Interviewer: A phenylalanine on one of the target's strands lies against the binder's last helix. The target is integration host factor subunit beta from a Marinimicrobia bacterium, and the binder is an 85-residue minibinder.

Target sequence: MTKAEIVEGVSQATGLTKVETETVMNGIMSTIISALENERRVELRGFGTFGVKRRDPRKARNPGTGETVFLPERYVPTFKPSALLRKNVNSALME

Starting design: GESEYDSNLSIDEIFKIVEEVVEEIAKENGLSVKKYFAKAVVEGIDEDKAEEMVEKALKKFPKKGPSPAKLATMFYIYMILVLAQ

Backbone model:
């Protein structure tokens, strides 16, 4: 499933044009990104909660070159799925 | 330098690369994108996997890419959108 397929489905369900739908979706995505950049959490009830977590410095391996790299102290986005999302996904996969 | 990341990349450009990388990862695991994300949600999201996706995605930008934080956030958004359909 691609962004274009998602936009088509939402456009048909809402009656918005594809351009209008894409504009709204991009705005939502930008808002979530901006909130996390300011260390604010974003809760989407029924889906989960976006947050930010501090990670300690560590060594890692570059998957492209195989070289060891040093990752500094960093803040990484997180997402915790809601119980409802996990339940609905399990049900769909069991069919 | 001053900024390691290109803040002028559009949401569309970033999203397209995330789609490509997730598709590649899912395929490497013998899964559809939907099943890959479904397993991730059921098993719990691992930040190390998100960082691995970010590293693969950064390689696909010919110059400076978006910040790792934007890529990781878009990864989670894409997951929700795929699973909500």
């Amino acid at each position: 499933m691609t962004k274009a397929e998602i936009v088509e489905g939402v456009s048909q369900a809402t009656g918005l044009t594809k351009v209008e739908t894409e504009t709204v979706m991009n705005g939502i995505m930008s808002t979530i990104i901006s909130a996390l950049e300011n260390e604010r959490r974003v809760e989407l009830r029924g889906f989960g909660t976006f947050g930010v977590k501090r990670r300690d410095p560590r060594k890692a391996r570059n998957p492209g070159t195989g070289e060891t790299v040093f990752l500094p102290e960093r803040y990484v986005p997180t997402f915790k799925p809601s119980a409802l999302l996990r339940k609905n996904v399990n049900s769909a996969l069991m069919e | 330098g001053e900024s390691e990341y290109d803040s002028n990349l559009s949401i569309d450009e970033i999203f397209k690369i995330v789609e490509e990388v997730v598709e590649e990862i899912a395929k490497e695991n013998g899964l559809s994108v939907k099943k890959y994300f479904a397993k991730a949600v059921v098993e719990g999201i691992d930040e190390d996997k998100a960082e691995e996706m970010v590293e693969k995605a950064l390689k696909k930008f010919p110059k400076k890419g978006p910040s790792p934080a934007k890529l990781a956030t878009m990864f989670y958004i894409y997951m929700i959108l795929v699973l909500a359909q």

What surrounds that phenylalanine, and how do we know?

Designer: Every structure and binding outcome here is a computed prediction, not a measurement. Target Phe79 belongs to a hydrophobic surface with Phe47, Phe50, Pro77, Met29 and Ile33, covered by binder helix 4. Helix 1 lies near target Lys3, helix 2 near Pro81 and Leu93, and helix 3 faces a basic patch around Arg55. Each round's swaps are made on the reference, the best binder so far.

Interviewer: What comes of the first round, D48E, K59E and M79A?

Designer: Predicted binding is far weaker, and the complex has no reliable arrangement. In the reference, binder Asp48 in helix 3 forms salt bridges with target Arg55 and Arg58, Lys59 grazes Thr65, and Met79 in helix 4 rests on Phe79. Alanine probably leaves that ring less covered, but the three effects cannot be separated.

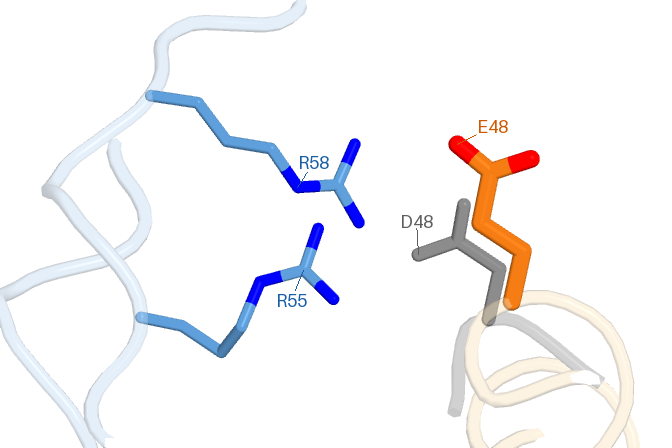
D48E beside target Arg55 and Arg58, with the old side chain gray, the new one orange and target residues blue, as in all close-ups. In every panel, a dashed line is a polar contact in that particular model; a bond that most other predictions lack is treated as absent in the text.

Interviewer: And E47K, Y76E and L83V?

Designer: They are predicted to destabilize the complex severely, leaving its geometry uncertain. Binder Tyr76 in helix 4 normally lies across target Phe50, Pro77, Thr78 and Phe79, where a charged glutamate would be costly to bury. E47K also puts a positive charge near target Lys53, and L83V shortens the side chain touching Val89. Any could contribute.

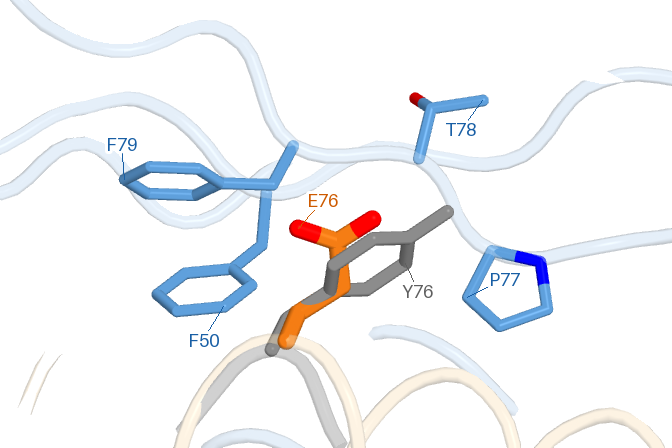
Y76E with target Phe50, Pro77, Thr78 and Phe79.

Interviewer: How do I11V, I45M and I80V fare?

Designer: This is a better predicted binder and becomes the reference. In helix 1, Val11 keeps target Met29 and trades Asn26 for Ser30. In helix 4, Val80 keeps target Phe47 and Phe79 but leaves Phe50. Met45, in a loop, lacks isoleucine's contact with target Pro81. With several other contacts also lost, the interface does not explain the gain.

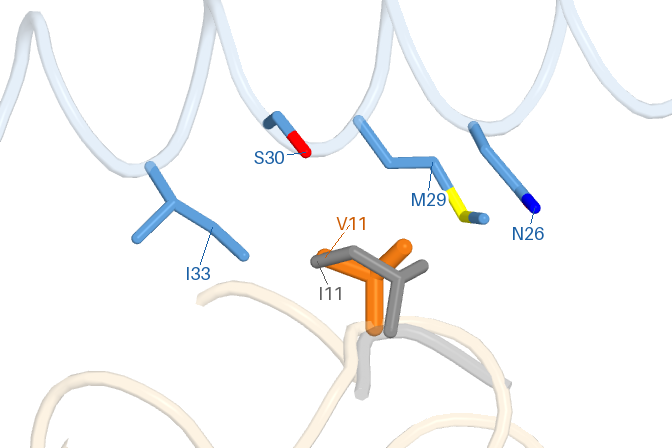
I11V with target Asn26, Met29, Ser30 and Ile33.

Interviewer: What about E19L, V33W and I77M?

Designer: The modelled interaction gets much weaker, with no dependable placement. Leucine cannot make the hydrogen bond from binder Glu19, in helix 1, to the target's Lys3 backbone. Tryptophan adds bulk in helix 2, where valine only brushes target Met1. Methionine replaces a branched helix 4 residue seated against target Met29, Ile32 and Phe50. No single cause stands out.

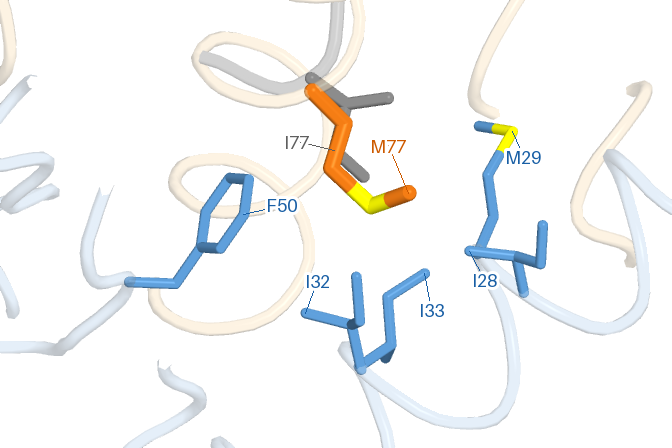
I77M with target Ile28, Met29, Ile32, Ile33 and Phe50.

Interviewer: What does A72Q do alone?

Designer: It is predicted to stabilize the complex and is carried forward. Alanine in helix 4 simply touches target Pro77. Glutamine keeps that contact and adds a hydrogen bond to the proline's backbone, a likely source of the gain. Elsewhere, binder Lys39 reaches target Leu93, and binder Tyr78 takes over from Leu81 against Ile6.

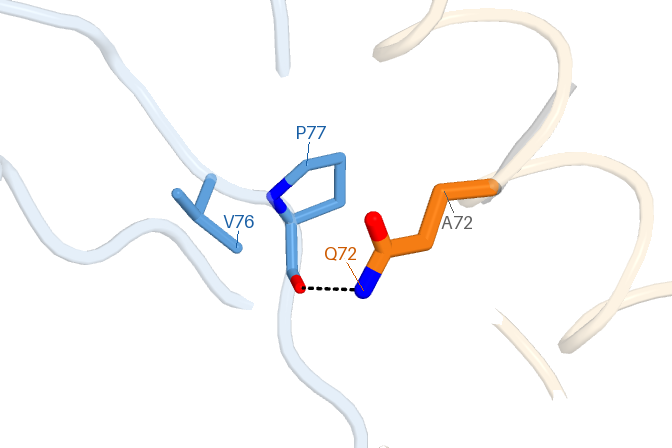
A72Q with target Val76 and Pro77.

Interviewer: Next come V33L, T73L and Q85I.

Designer: Together they make a far poorer predicted binder. Leu73 in helix 4 adds target Ile32 and Phe50 to threonine's partners, Ile33, Leu36 and Pro77. Leu33 settles against target Met1, and the terminal Ile85 touches Ile6 as well as Met1. However, binder Tyr78 loses Ile6 and Val82 loses Met1, so the new side chains may be displacing their neighbors.

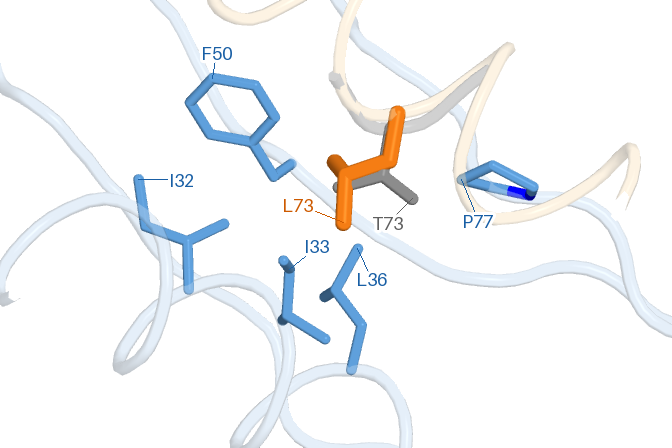
T73L with target Ile32, Ile33, Leu36, Phe50 and Pro77.

Interviewer: And E47D by itself?

Designer: Predicted binding is essentially unchanged, so the reference stays. Binder Glu47 in helix 3 now forms salt bridges with target Lys53 and Arg55, while the shorter aspartate holds no lasting contact. Those bridges appear dispensable, perhaps because water competes for exposed charges.

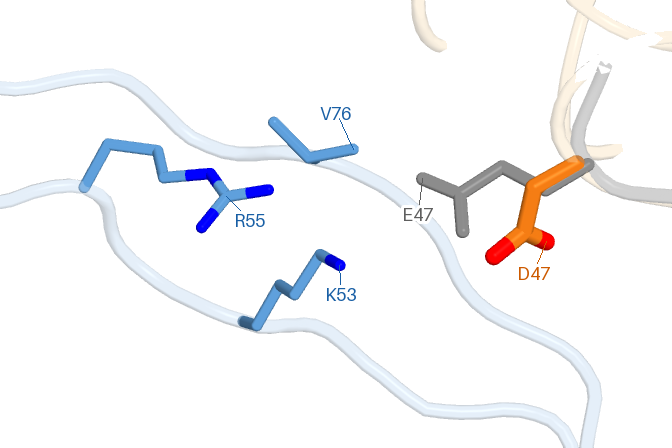
E47D with target Lys53, Arg55 and Val76.

Interviewer: What happens with F15E, E23N and V42K?

Designer: Predicted binding is much weaker. In helix 1, Glu15 keeps target Lys3 but loses phenylalanine's contact with Met29, and Asn23 gives up a faint touch on Met1 and Thr2. In helix 2, Val42 meets target Val89, Asn90 and Leu93, whereas lysine only skims Asn90. Placing charges at two hydrophobic contacts is a plausible cause.

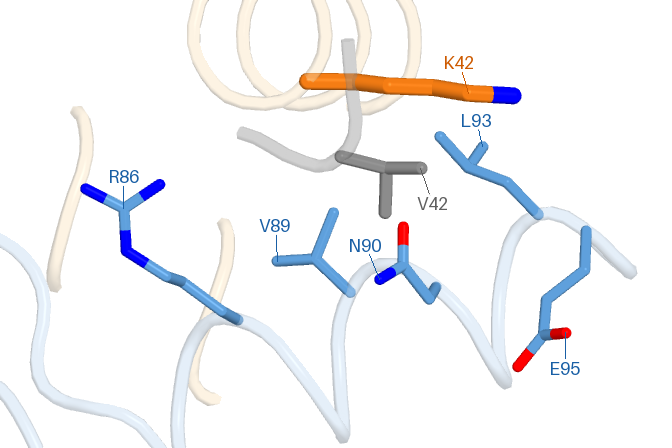
V42K with target Arg86, Val89, Asn90, Leu93 and Glu95.

Interviewer: How about D12I, E19D and V41A?

Designer: The result is a much poorer predicted binder, with no trustworthy pose. Binder Asp12 in helix 1, though near target Glu22, makes a salt bridge with Lys3 and a hydrogen bond to Asn26. Isoleucine can do neither. Asp19 may be too short to reach the target's Lys3 backbone, and Ala41 offers less than valine to Pro81 and Arg86. Their shares are unknown.

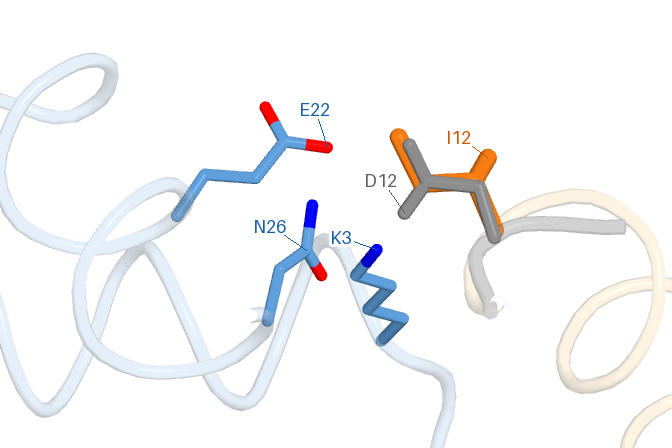
D12I, laid onto the earlier design's pose, with target Lys3, Glu22 and Asn26.

Interviewer: Where do F15Y, K39E and L83F lead?

Designer: The modelled interaction gets weaker. Binder Tyr15 retains target Lys3 and Met29, and Phe83 adds Leu85 to Val89. But Glu39 in helix 2 loses target Leu93, binder Val42 loses Val89 and Leu93, and Glu19's backbone hydrogen bond moves from target Lys3 to Thr2. A shift of helix 2 may be involved, since Val41 picks up target Leu85 and Val89.

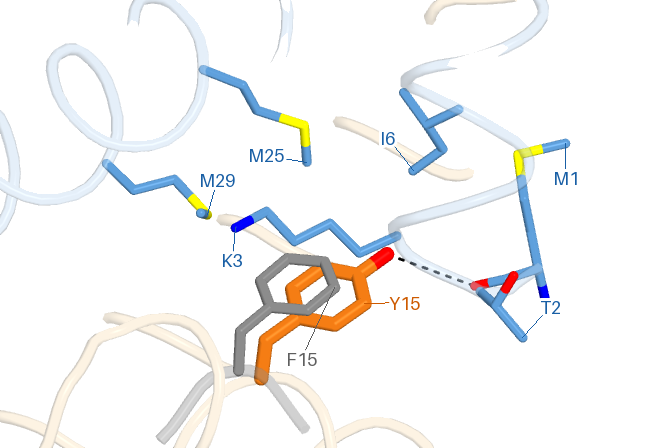
F15Y with target Met1, Thr2, Lys3, Ile6, Met25 and Met29.

Interviewer: What is the effect of I77L?

Designer: That one swap is predicted to destabilize the complex greatly. Leucine meets the same target residues, Met29, Ile32 and Phe50, yet along helix 4, binder Met74 loses target Met29, Tyr78 loses Ile6 and Val82 loses Met1. I infer that isoleucine's shape seats the helix, which also fits the earlier result with methionine here.

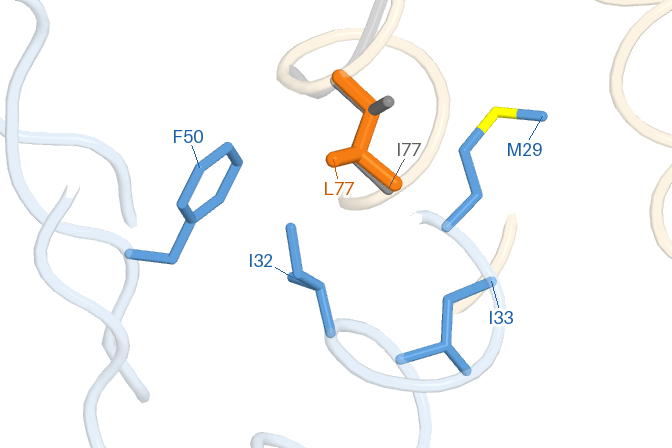
I77L with target Met29, Ile32, Ile33 and Phe50.

Interviewer: And L81M?

Designer: Predicted binding stays about level, and the swap is not kept. Leucine in helix 4 only grazes target Ile6 and Met25. Methionine rests against Met25 and Met29, while binder Val82 loses target Met1. This position seems to accept either hydrophobic side chain.

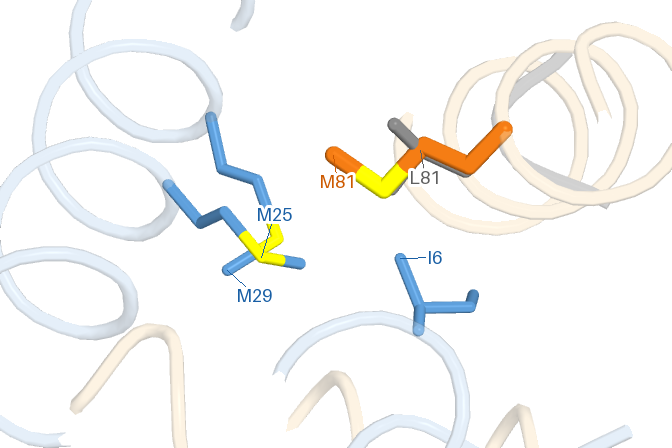
L81M with target Ile6, Met25 and Met29.

Interviewer: What do Y76L, V82Y and Q85M give?

Designer: A far poorer predicted binder. Binder Leu76 touches the same target residues as tyrosine, Tyr82 stays on Met1, and Met85 adds Ile6. Salt bridges from helix 3 rearrange, and binder Lys39 leaves target Leu93. These contacts don't account for so large a drop, though leucine may cover the target's Phe50 and Phe79 less well than a ring does.

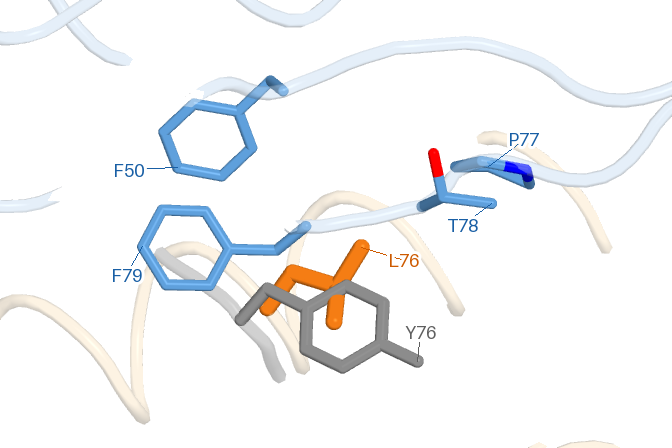
Y76L with target Phe50, Pro77, Thr78 and Phe79.

Interviewer: Then E19Y, M79V and V82W?

Designer: Predicted binding is again far weaker, and the binder's position is unresolved. The swaps remove the binder carboxylate that bonds to the target's Lys3 backbone, shorten the side chain on Phe79, and put a large ring by Met1. Every variant altering binder Glu19 or Met79 has fared badly, but always alongside other swaps.

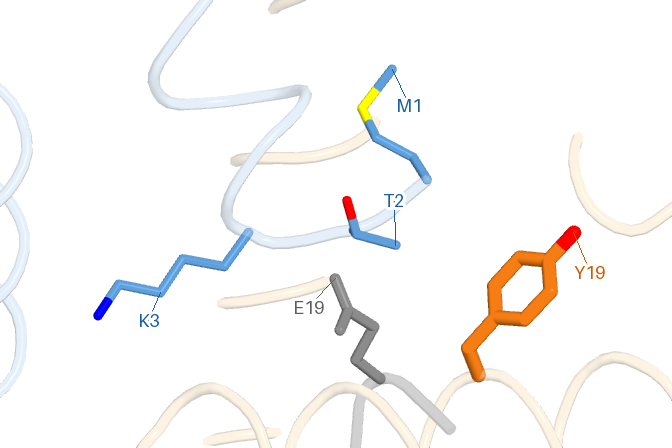
E19Y with target Met1, Thr2 and Lys3.

Interviewer: How do V42A, E43N and K70R turn out?

Designer: The modelled interaction gets stronger, and this becomes the reference. Ala42 only brushes target Val89, Asn90 and Leu93, but binder Ala38 gains Val89, and Val41 gains Leu85 and Val89. The smaller residue may let helix 2 settle closer. Position 43 has no stable target contact either way, and Arg70 in helix 4 keeps lysine's contact with target Ile33 and salt bridge with Glu37. The credit belongs to the set.

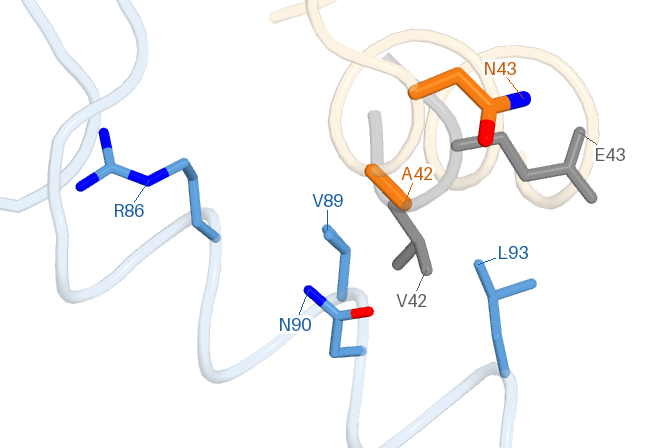
V42A and E43N with target Arg86, Val89, Asn90 and Leu93.

Interviewer: What about V33L, R70K and T73F?

Designer: They are predicted to destabilize the complex sharply, and no convincing arrangement emerges. Lys70 already paired with target Glu37 in earlier references, so the other swaps are likelier causes. Phenylalanine may crowd the space binder Thr73 fills against target Ile33, Leu36 and Pro77. However, both variants enlarging position 73 also carry V33L, so neither swap is isolated.

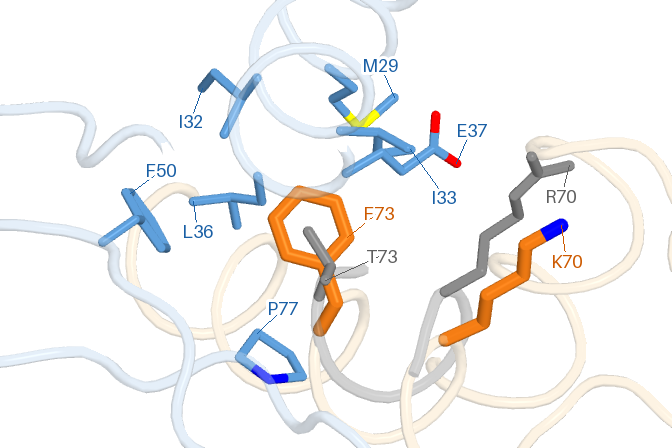
T73F and R70K with target Met29, Ile32, Ile33, Leu36, Glu37, Phe50 and Pro77.

Interviewer: And M45I, E47K and L81M?

Designer: Predicted binding is weaker. Binder Met45 now touches target Phe79 and Pro81, as does isoleucine, and L81M, which again reaches Met29, was neutral alone. That points toward Lys47, which replaces salt bridges with a like charge near target Lys53. Binder Asp48 also loses its bridges to target Arg55 and Arg58. Since aspartate at 47 was tolerated, charge probably matters more there than reach.

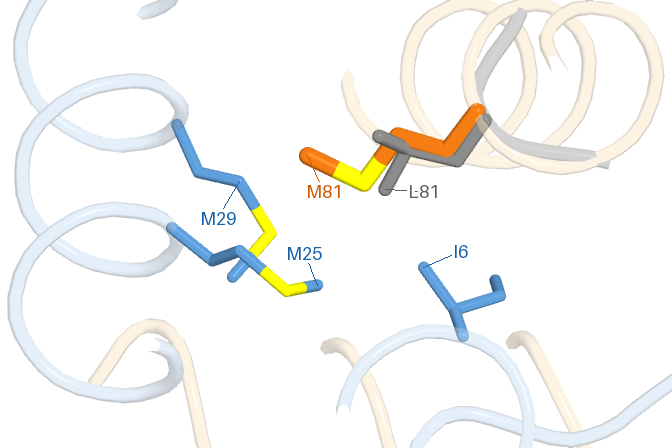
L81M with target Ile6, Met25 and Met29.

Interviewer: What does K56R do?

Designer: It yields a poorer predicted binder. Lysine in helix 3 lies against the target's Pro63 and Gly64 loop, while arginine finds no lasting contact, and binder Asp48 again loses target Arg55 and Arg58. The charge is the same, so the broader end group probably fits this loop less well.

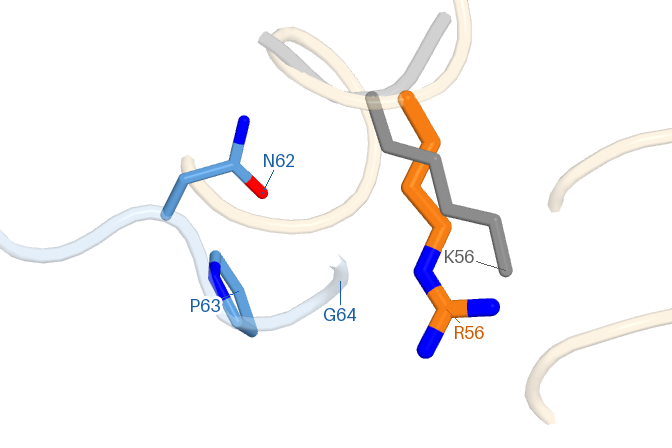
K56R with target Asn62, Pro63 and Gly64.

Interviewer: Which design is best overall?

Designer: The one carrying I11V, V42A, E43N, I45M, K70R, A72Q and I80V. It is a far better predicted binder than the start, with a confidently modelled interface.

Final design: GESEYDSNLSVDEIFKIVEEVVEEIAKENGLSVKKYFAKAVANGMDEDKAEEMVEKALKKFPKKGPSPARLQTMFYIYMVLVLAQ

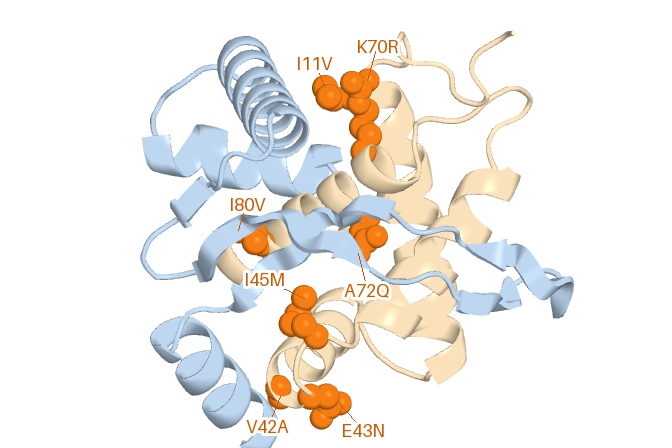
The final complex, with the target pale blue, the binder pale orange and side chains that differ from the start as orange spheres.

Interviewer: So what does this target want from a binder?

Designer: The predictions favor a closely fitted helix 4 on the hydrophobic surface. The clearest evidence supports binder Ile77 against target Met29, Ile32 and Phe50, and Gln72 bonding to the Pro77 backbone. Grouped swaps suggest keeping aromatic Tyr76, Met79 on target Phe79, and compact residues at 73 and 80. Position 81 takes leucine or methionine.

Around that core, they favor binder Asp12 and Glu19 by target Lys3, Phe15 on Met29, Val41 and a small residue at 42 near Val89, and a positive charge at 70 facing Glu37. Helix 3 does best with acidic residues toward target Lys53, Arg55 and Arg58, and Lys56 against Pro63.

The predictions discourage charges at hydrophobic contacts, lysine at binder position 47, and extra bulk near target Met1. They also warn against assuming that similar side chains are interchangeable, as I77L and K56R show.